# A nanobody against a bacterial PD(D/E)XK endonuclease domain

The site on this bacterial PD(D/E)XK endonuclease domain-containing protein poses a problem of mixed chemistry. Aromatic rings and prolines share the surface with basic side chains and exposed backbone groups. A binder has to cover nonpolar surface while finding partners for the polar atoms it takes out of water.

Target sequence: MSNPKPRKKKRKSGIPTGNAGEYFVMGELLRRGFDAQLADRNTKNYDILVGLPSDKVLKKLQVKTVRSAPWYVKTASYSDDLAAQLTIFVLLGDEKAQKQVRYFITRNNEVARHVHHPQNWKNNGFMPLNAIKEYEDRWEIFAD

Starting nanobody (VHH): EVQLVESGGGLVQAGGSLRLSCVASGIDEDEFAMAWYRQPPGNERDWVATIINDRLDYADSVKGRFTVSRDNAKNTLYLQMNSLEPEDTATYYCWDMSSKIWGQGTLVTVSS

Backbone model:
Amino acid sequence: MSNPKPRKKKRKSGIPTGNAGEYFVMGELLRRGFDAQLADRNTKNYDILVGLPSDKVLKKLQVKTVRSAPWYVKTASYSDDLAAQLTIFVLLGDEKAQKQVRYFITRNNEVARHVHHPQNWKNNGFMPLNAIKEYEDRWEIFAD
Amino acid sequence: EVQLVESGGGLVQAGGSLRLSCVASGIDEDEFAMAWYRQPPGNERDWVATIINDRLDYADSVKGRFTVSRDNAKNTLYLQMNSLEPEDTATYYCWDMSSKIWGQGTLVTVSS
Repeated sequence: MSNPKPRKKKRKSGIPTGNAGEYFVMGELLRRGFDAQLADRNTKNYDILVGLPSDKVLKKLQVKTVRSAPWYVKTASYSDDLAAQLTIFVLLGDEKAQKQVRYFITRNNEVARHVHHPQNWKNNGFMPLNAIKEYEDRWEIFAD
Repeated sequence: EVQLVESGGGLVQAGGSLRLSCVASGIDEDEFAMAWYRQPPGNERDWVATIINDRLDYADSVKGRFTVSRDNAKNTLYLQMNSLEPEDTATYYCWDMSSKIWGQGTLVTVSS
């Protein structure tokens, strides 16, 4: 006689969510006329290279995607070395409501002060949604 | 506007258990990041536990004795406190990390 196992609350996998966010961002960038390329799977510090077709140097863009805020972030992303790096926070939204995907486009130094570091977290923190709402849909930043 | 209301505090004997509730309203439906803090009499607020979506973190002093959970349908955060000790005596606060709003607190007194 086997007892049915209690159903564990399913944790959302990060891999399909992260991949979805990158493809949504690529679609938006290409639709808006930017030159954009996904990074190689083994590339560390960015997910997309982006710029205008006329640009000599493309910008590095990190993509951080969640289904529900806040975003998990690495402390190292907000070091002075990466202050000018672009990070786009992607909110995939509520599965049930079929909400539009939302995008918050930031330079790391603009939002570094908003990273919260819960107690006992060493190398990581989180980015609250309320702290970055003003950066929603700043696609023009990629034309600078 | 975010409002947080704690309840469930009271007087309990050492070794006992108590369950605190924090009912939240006005929270953004797309975010859940909350914490429990406590302020012992005459002391500063100390961090107790954090819940960020499905991630839980506890202060070393409460690990194994306290459990955080939530009921998303009721927008309620819980703190189950077991094996209580007099040193757990404090006013317990919930805190919404995104809005930085505190509740008014609920007093827990653990007598020996």

All structures and changes in binding described here came from computation, not experiment. Residues are numbered sequentially along each chain, without an antibody numbering scheme. Each mutant was built on and compared with the reference, meaning the best design up to that point.

In the starting model, the binder's acidic CDR1 met target K99, R102 and K133 and ran alongside target A69. CDR2 lay against target P70, Y72, W121 and F126. CDR3 also reached F126, and framework W47 rested on target Q119.

## CDR1 and CDR2, from the basic residues to W121

The binder with D28->M was predicted to be a weaker hit than the reference. In CDR1, D28 had formed a salt bridge with target K133, whereas the mutant could not be placed reliably on the target. Methionine has no charge to offer a lysine, so the lost ion pair is a plausible cause.

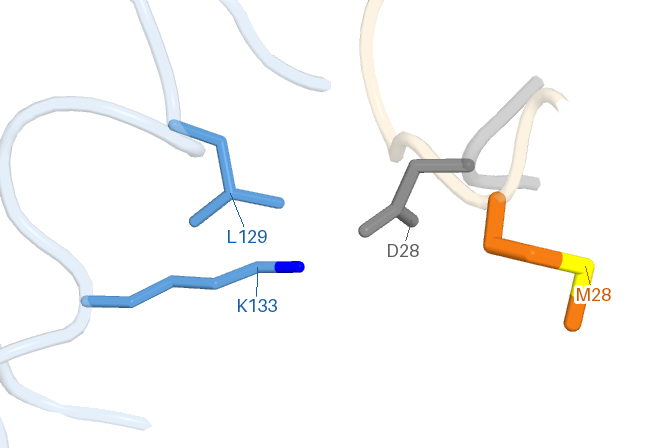
D28->M laid onto the earlier pose near target L129 and K133, with the old side chain gray, the new one orange and target residues blue. Each close-up shows one of several predicted models, with close polar atoms joined by dashes; the text follows the consensus of the predictions, so the two can differ.

The CDR2 mutation D57->E roughly matched the reference in the predictions and was not kept. D57 had hydrogen-bonded to target W121. The longer glutamate packed against that residue instead, and binder M97 gained contact with target P70. The new packing may have offset the lost hydrogen bond.

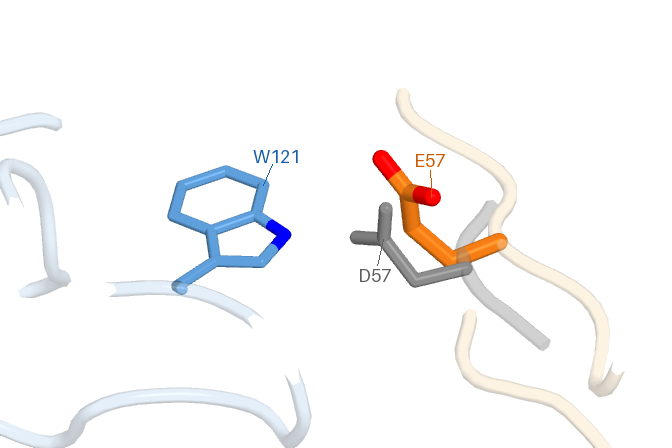
D57->E beside target W121.

With E31->L, predicted engagement of the target was reduced. E31, in CDR1, had packed against target A69, P128 and L129 and hydrogen-bonded to the L129 backbone. The mutant's pose was uncertain. Although these nonpolar neighbours might seem to suit leucine, its side chain cannot accept a hydrogen bond, which suggests that the polar tip of glutamate mattered.

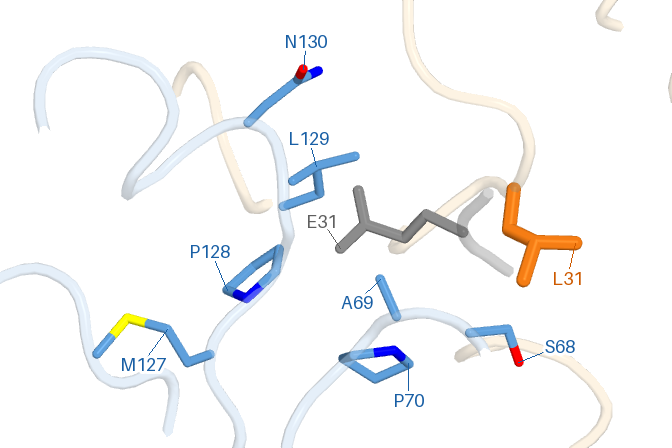
E31->L among target A69, P128, L129 and neighbouring residues.

For N53->G, the computed interface was worse than that of the reference. N53, in CDR2, had hydrogen-bonded to the backbone of target S68 and A69, and no dependable pose emerged without it. Glycine leaves no side chain to reach that loop and makes the binder's backbone more flexible. Either effect could have contributed.

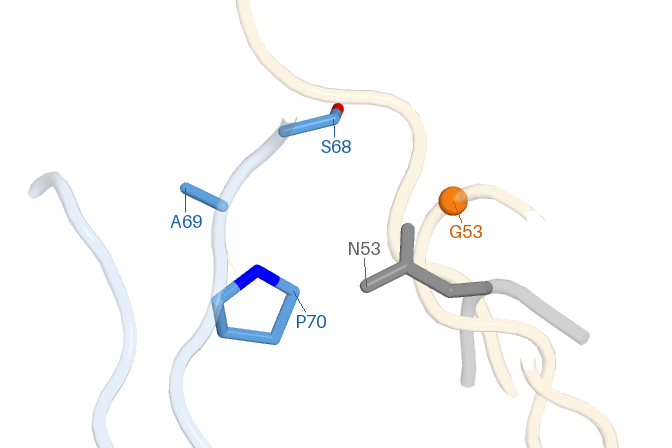
N53->G next to target S68, A69 and P70.

The F32->P mutant was also a weaker predicted hit than the reference, with no settled binding geometry. The backbone of F32, in CDR1, had hydrogen-bonded to the backbone of target A69. Proline lacks an amide hydrogen and restricts the shape of a loop, so it may have disrupted this pairing.

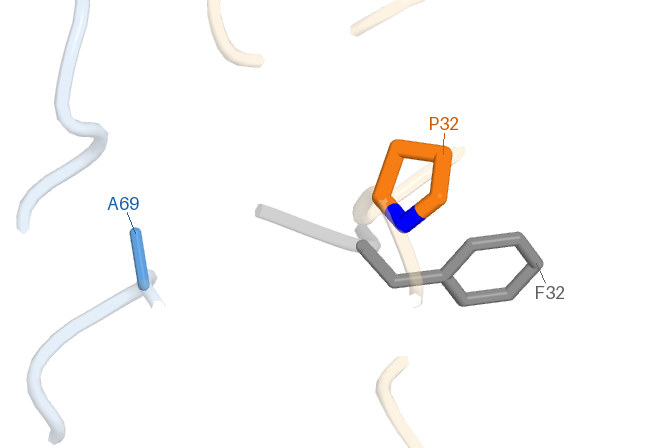
F32->P opposite target A69.

I52->L was predicted to underperform the reference. I52, in CDR2, had packed against target P70, W121 and F126, but the leucine mutant gave no trustworthy pose. The two side chains are equal in size and similarly hydrophobic, which points to shape. Moving the branch one carbon away from the backbone may have spoiled the fit among these rings.

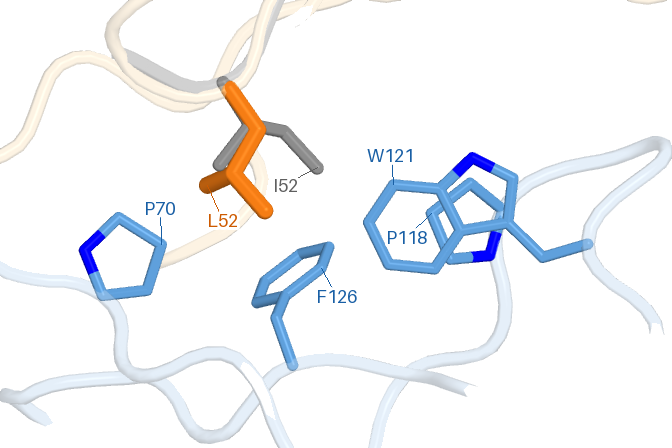
I52->L laid onto the earlier pose, with target P70, P118, W121 and F126.

N53->Y lowered predicted engagement relative to the reference. The asparagine's hydrogen bonds to target S68 and A69 had no identifiable replacement, since the mutant's placement was unresolved. A broad, rigid ring may be poorly suited to presenting a polar group to this stretch of backbone.

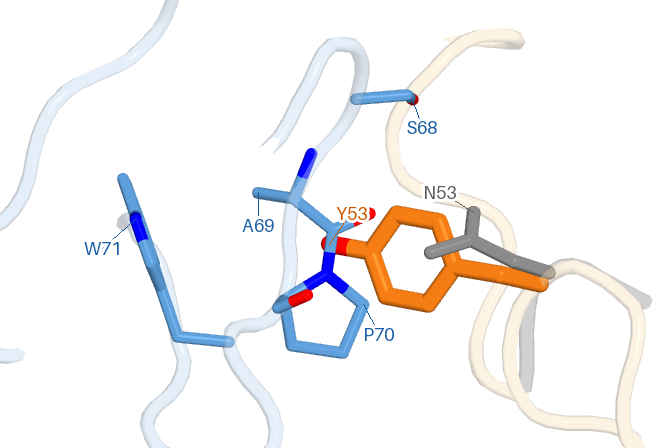
N53->Y near target S68, A69, P70 and W71.

The modelled interface for D57->Y fell below that of the reference. Aspartate's hydrogen bond to target W121 gave way to an uncertain pose, with no evidence of useful ring stacking. Since glutamate had been tolerated, the position may prefer an acid or lack room for a ring. The starting design remained the reference.

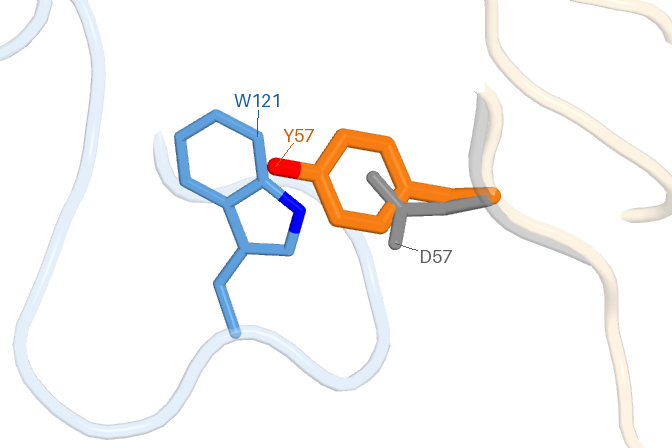
D57->Y beside target W121.

## CDR3 and the surface around H116 and F126

The binder with M97->L was predicted to be a far stronger hit than the reference. M97, in CDR3, had packed only against target F126. L97 kept that contact, added target P118 and made a backbone hydrogen bond to target H116. Elsewhere, binder K100 met H116, and binder I52 gained both packing and a backbone hydrogen bond with target Y72.

Leucine is more compact and less flexible than methionine, and it may have seated CDR3 in a way that brought CDR2 closer too. This mutant became the reference, and L97 was carried forward.

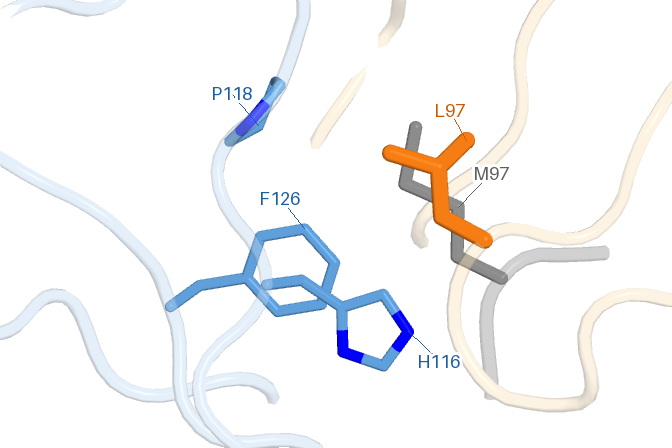
M97->L with target H116, P118 and F126.

S98->D underperformed the new reference by a large predicted margin. S98, the adjacent CDR3 residue, had only grazed target H116, F126 and P128, yet the aspartate mutant had no convincing pose. A larger, charged side chain could be costly to bury beside phenylalanine and proline. A residue that makes little contact may still have little freedom to change.

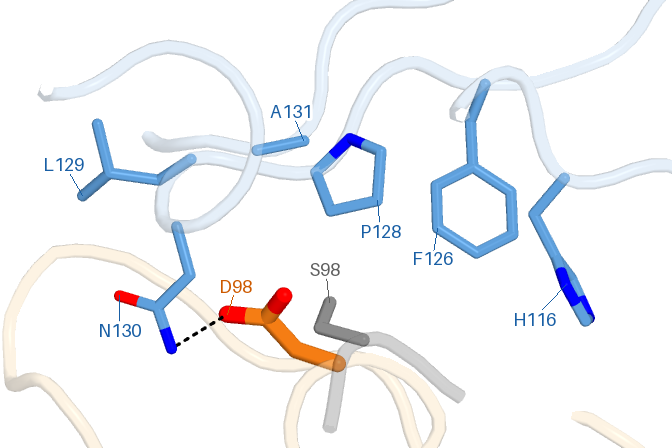
S98->D near target H116, F126, P128 and neighbouring residues.

## CDR2 and CDR1, from Y72 to K133

N53->R improved predicted engagement over the reference. Asparagine had hydrogen-bonded to the backbone of target S68 and A69, while arginine bonded to the backbone of P70 and packed against A69 and Y72. Two packing contacts disappeared, those of binder I52 with target Y72 and binder L97 with target P118.

Arginine's flexible chain can lie along a surface and still deliver a hydrogen-bond donor. That combination could explain why it fared better than glycine or tyrosine, although those were tried before L97 was present. The reference now carried M97->L/N53->R.

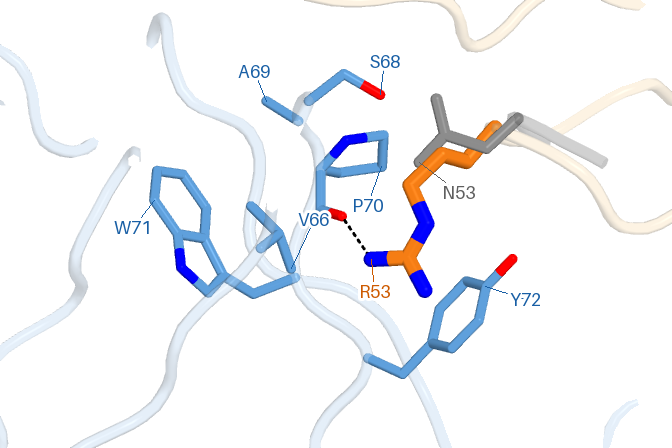
N53->R along target V66, S68, A69, P70, W71 and Y72.

For R55->P, the computed interface was much worse than that of the reference. R55, in CDR2, was by then packing against target W121, and proline made no lasting contact. Binder L56 moved onto target W121 and F126, and binder W95 reached target H116. However, the backbone bond between binder F32 and target A69 was lost, along with the packing of binder A33 on target F126 and binder W47 on target N120.

Such widespread changes suggest that proline reshaped CDR2 and shifted the whole binder, at a cost that the new contacts did not repay.

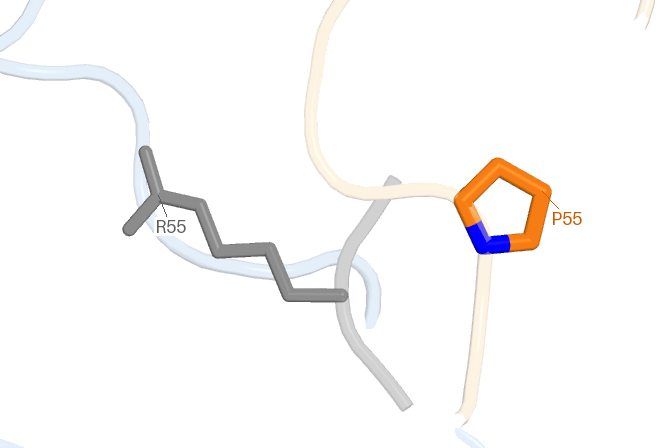
R55->P with the old binder laid onto the new pose, where no target residue is close enough to be drawn.

The F32->Y mutant was a weaker predicted hit than the reference. Tyrosine preserved the CDR1 backbone bond to target A69. Binder R53 gained packing against target P70, while binder D28 lost its packing against target L129. These contacts do not clearly explain the decline, but keeping the backbone bond was evidently not enough.

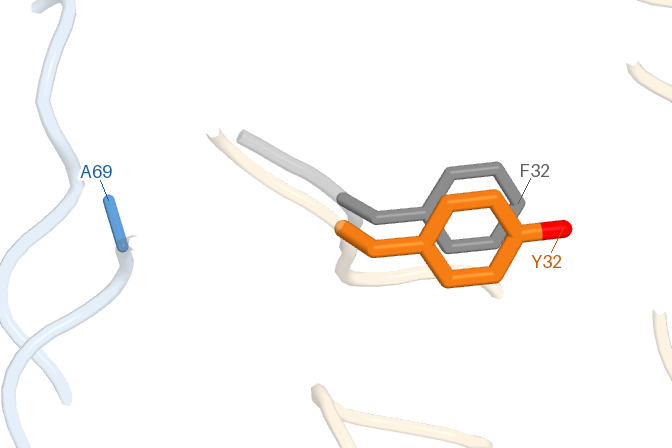
F32->Y opposite target A69.

D28->Q was predicted to underperform the reference. D28 had packed against target L129 and held its salt bridge to K133, whereas glutamine only brushed target N130 and K133. With both a polar and a nonpolar neutral replacement faring worse, the negative charge was probably important, though aspartate's short length may also have helped.

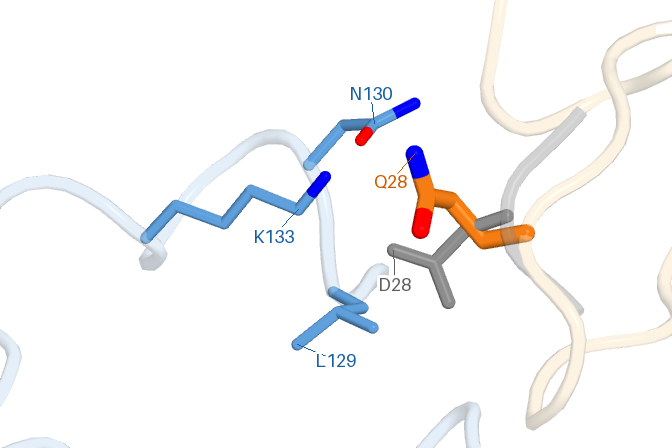
D28->Q near target L129, N130 and K133.

With I52->V, predicted engagement improved over the reference, and the mutation was kept. Valine retained isoleucine's packing against target P70, W121 and F126 and its backbone hydrogen bond to Y72, giving up only P118. Nearby in CDR2, R53 gained contact with target S68, and both D54 and R55 gained backbone hydrogen bonds to target Y72.

Valine branches next to the backbone, like isoleucine and unlike leucine, but has one carbon fewer. Trimming the side chain while keeping that branch may have let the loop settle closer to Y72.

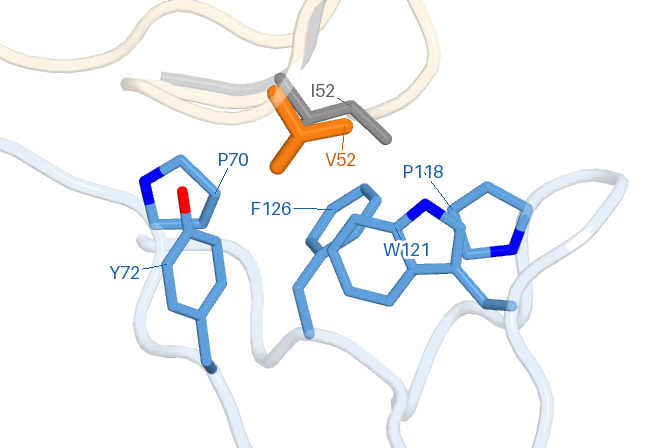
I52->V among target P70, Y72, P118, W121 and F126.

## The whole interface

The best design overall carried I52->V/N53->R/M97->L. It was predicted to bind far better than the starting nanobody, and its interface was modelled with confidence.

Final sequence: EVQLVESGGGLVQAGGSLRLSCVASGIDEDEFAMAWYRQPPGNERDWVATIVRDRLDYADSVKGRFTVSRDNAKNTLYLQMNSLEPEDTATYYCWDLSSKIWGQGTLVTVSS

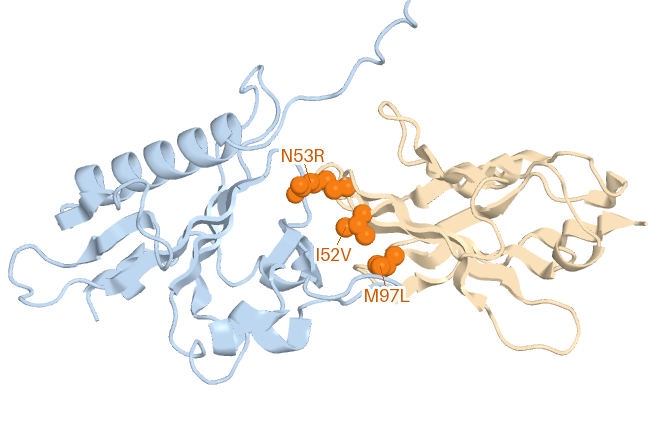
The final complex, with the target pale blue, the binder pale orange and the side chains that differ from the start as orange spheres.

The predictions favor an acidic CDR1. Binder D28 paired with target K133, and binder E31 bonded to the backbone of target L129. E29 and D30 paired with target K99, although neither was varied. Phenylalanine was preferred at binder position 32, whose backbone joined D30 in bonding to target A69.

Against the target's ring-rich surface, the predictions favor compact aliphatic side chains of a particular shape: valine at binder position 52 for P70, W121 and F126, and leucine at 97 for P118 and F126. Position 53 was best served by arginine, which combined packing with a hydrogen bond to the target backbone. R55 is worth keeping beside target Y72 and W121, and position 57 accepted either acid.

The changes to avoid, by the same predictions, are neutral replacements at binder positions 28 and 31, proline at 32 or 55, tyrosine at 32, 53 or 57, glycine at 53, leucine at 52, and aspartate in place of the small, uncharged S98.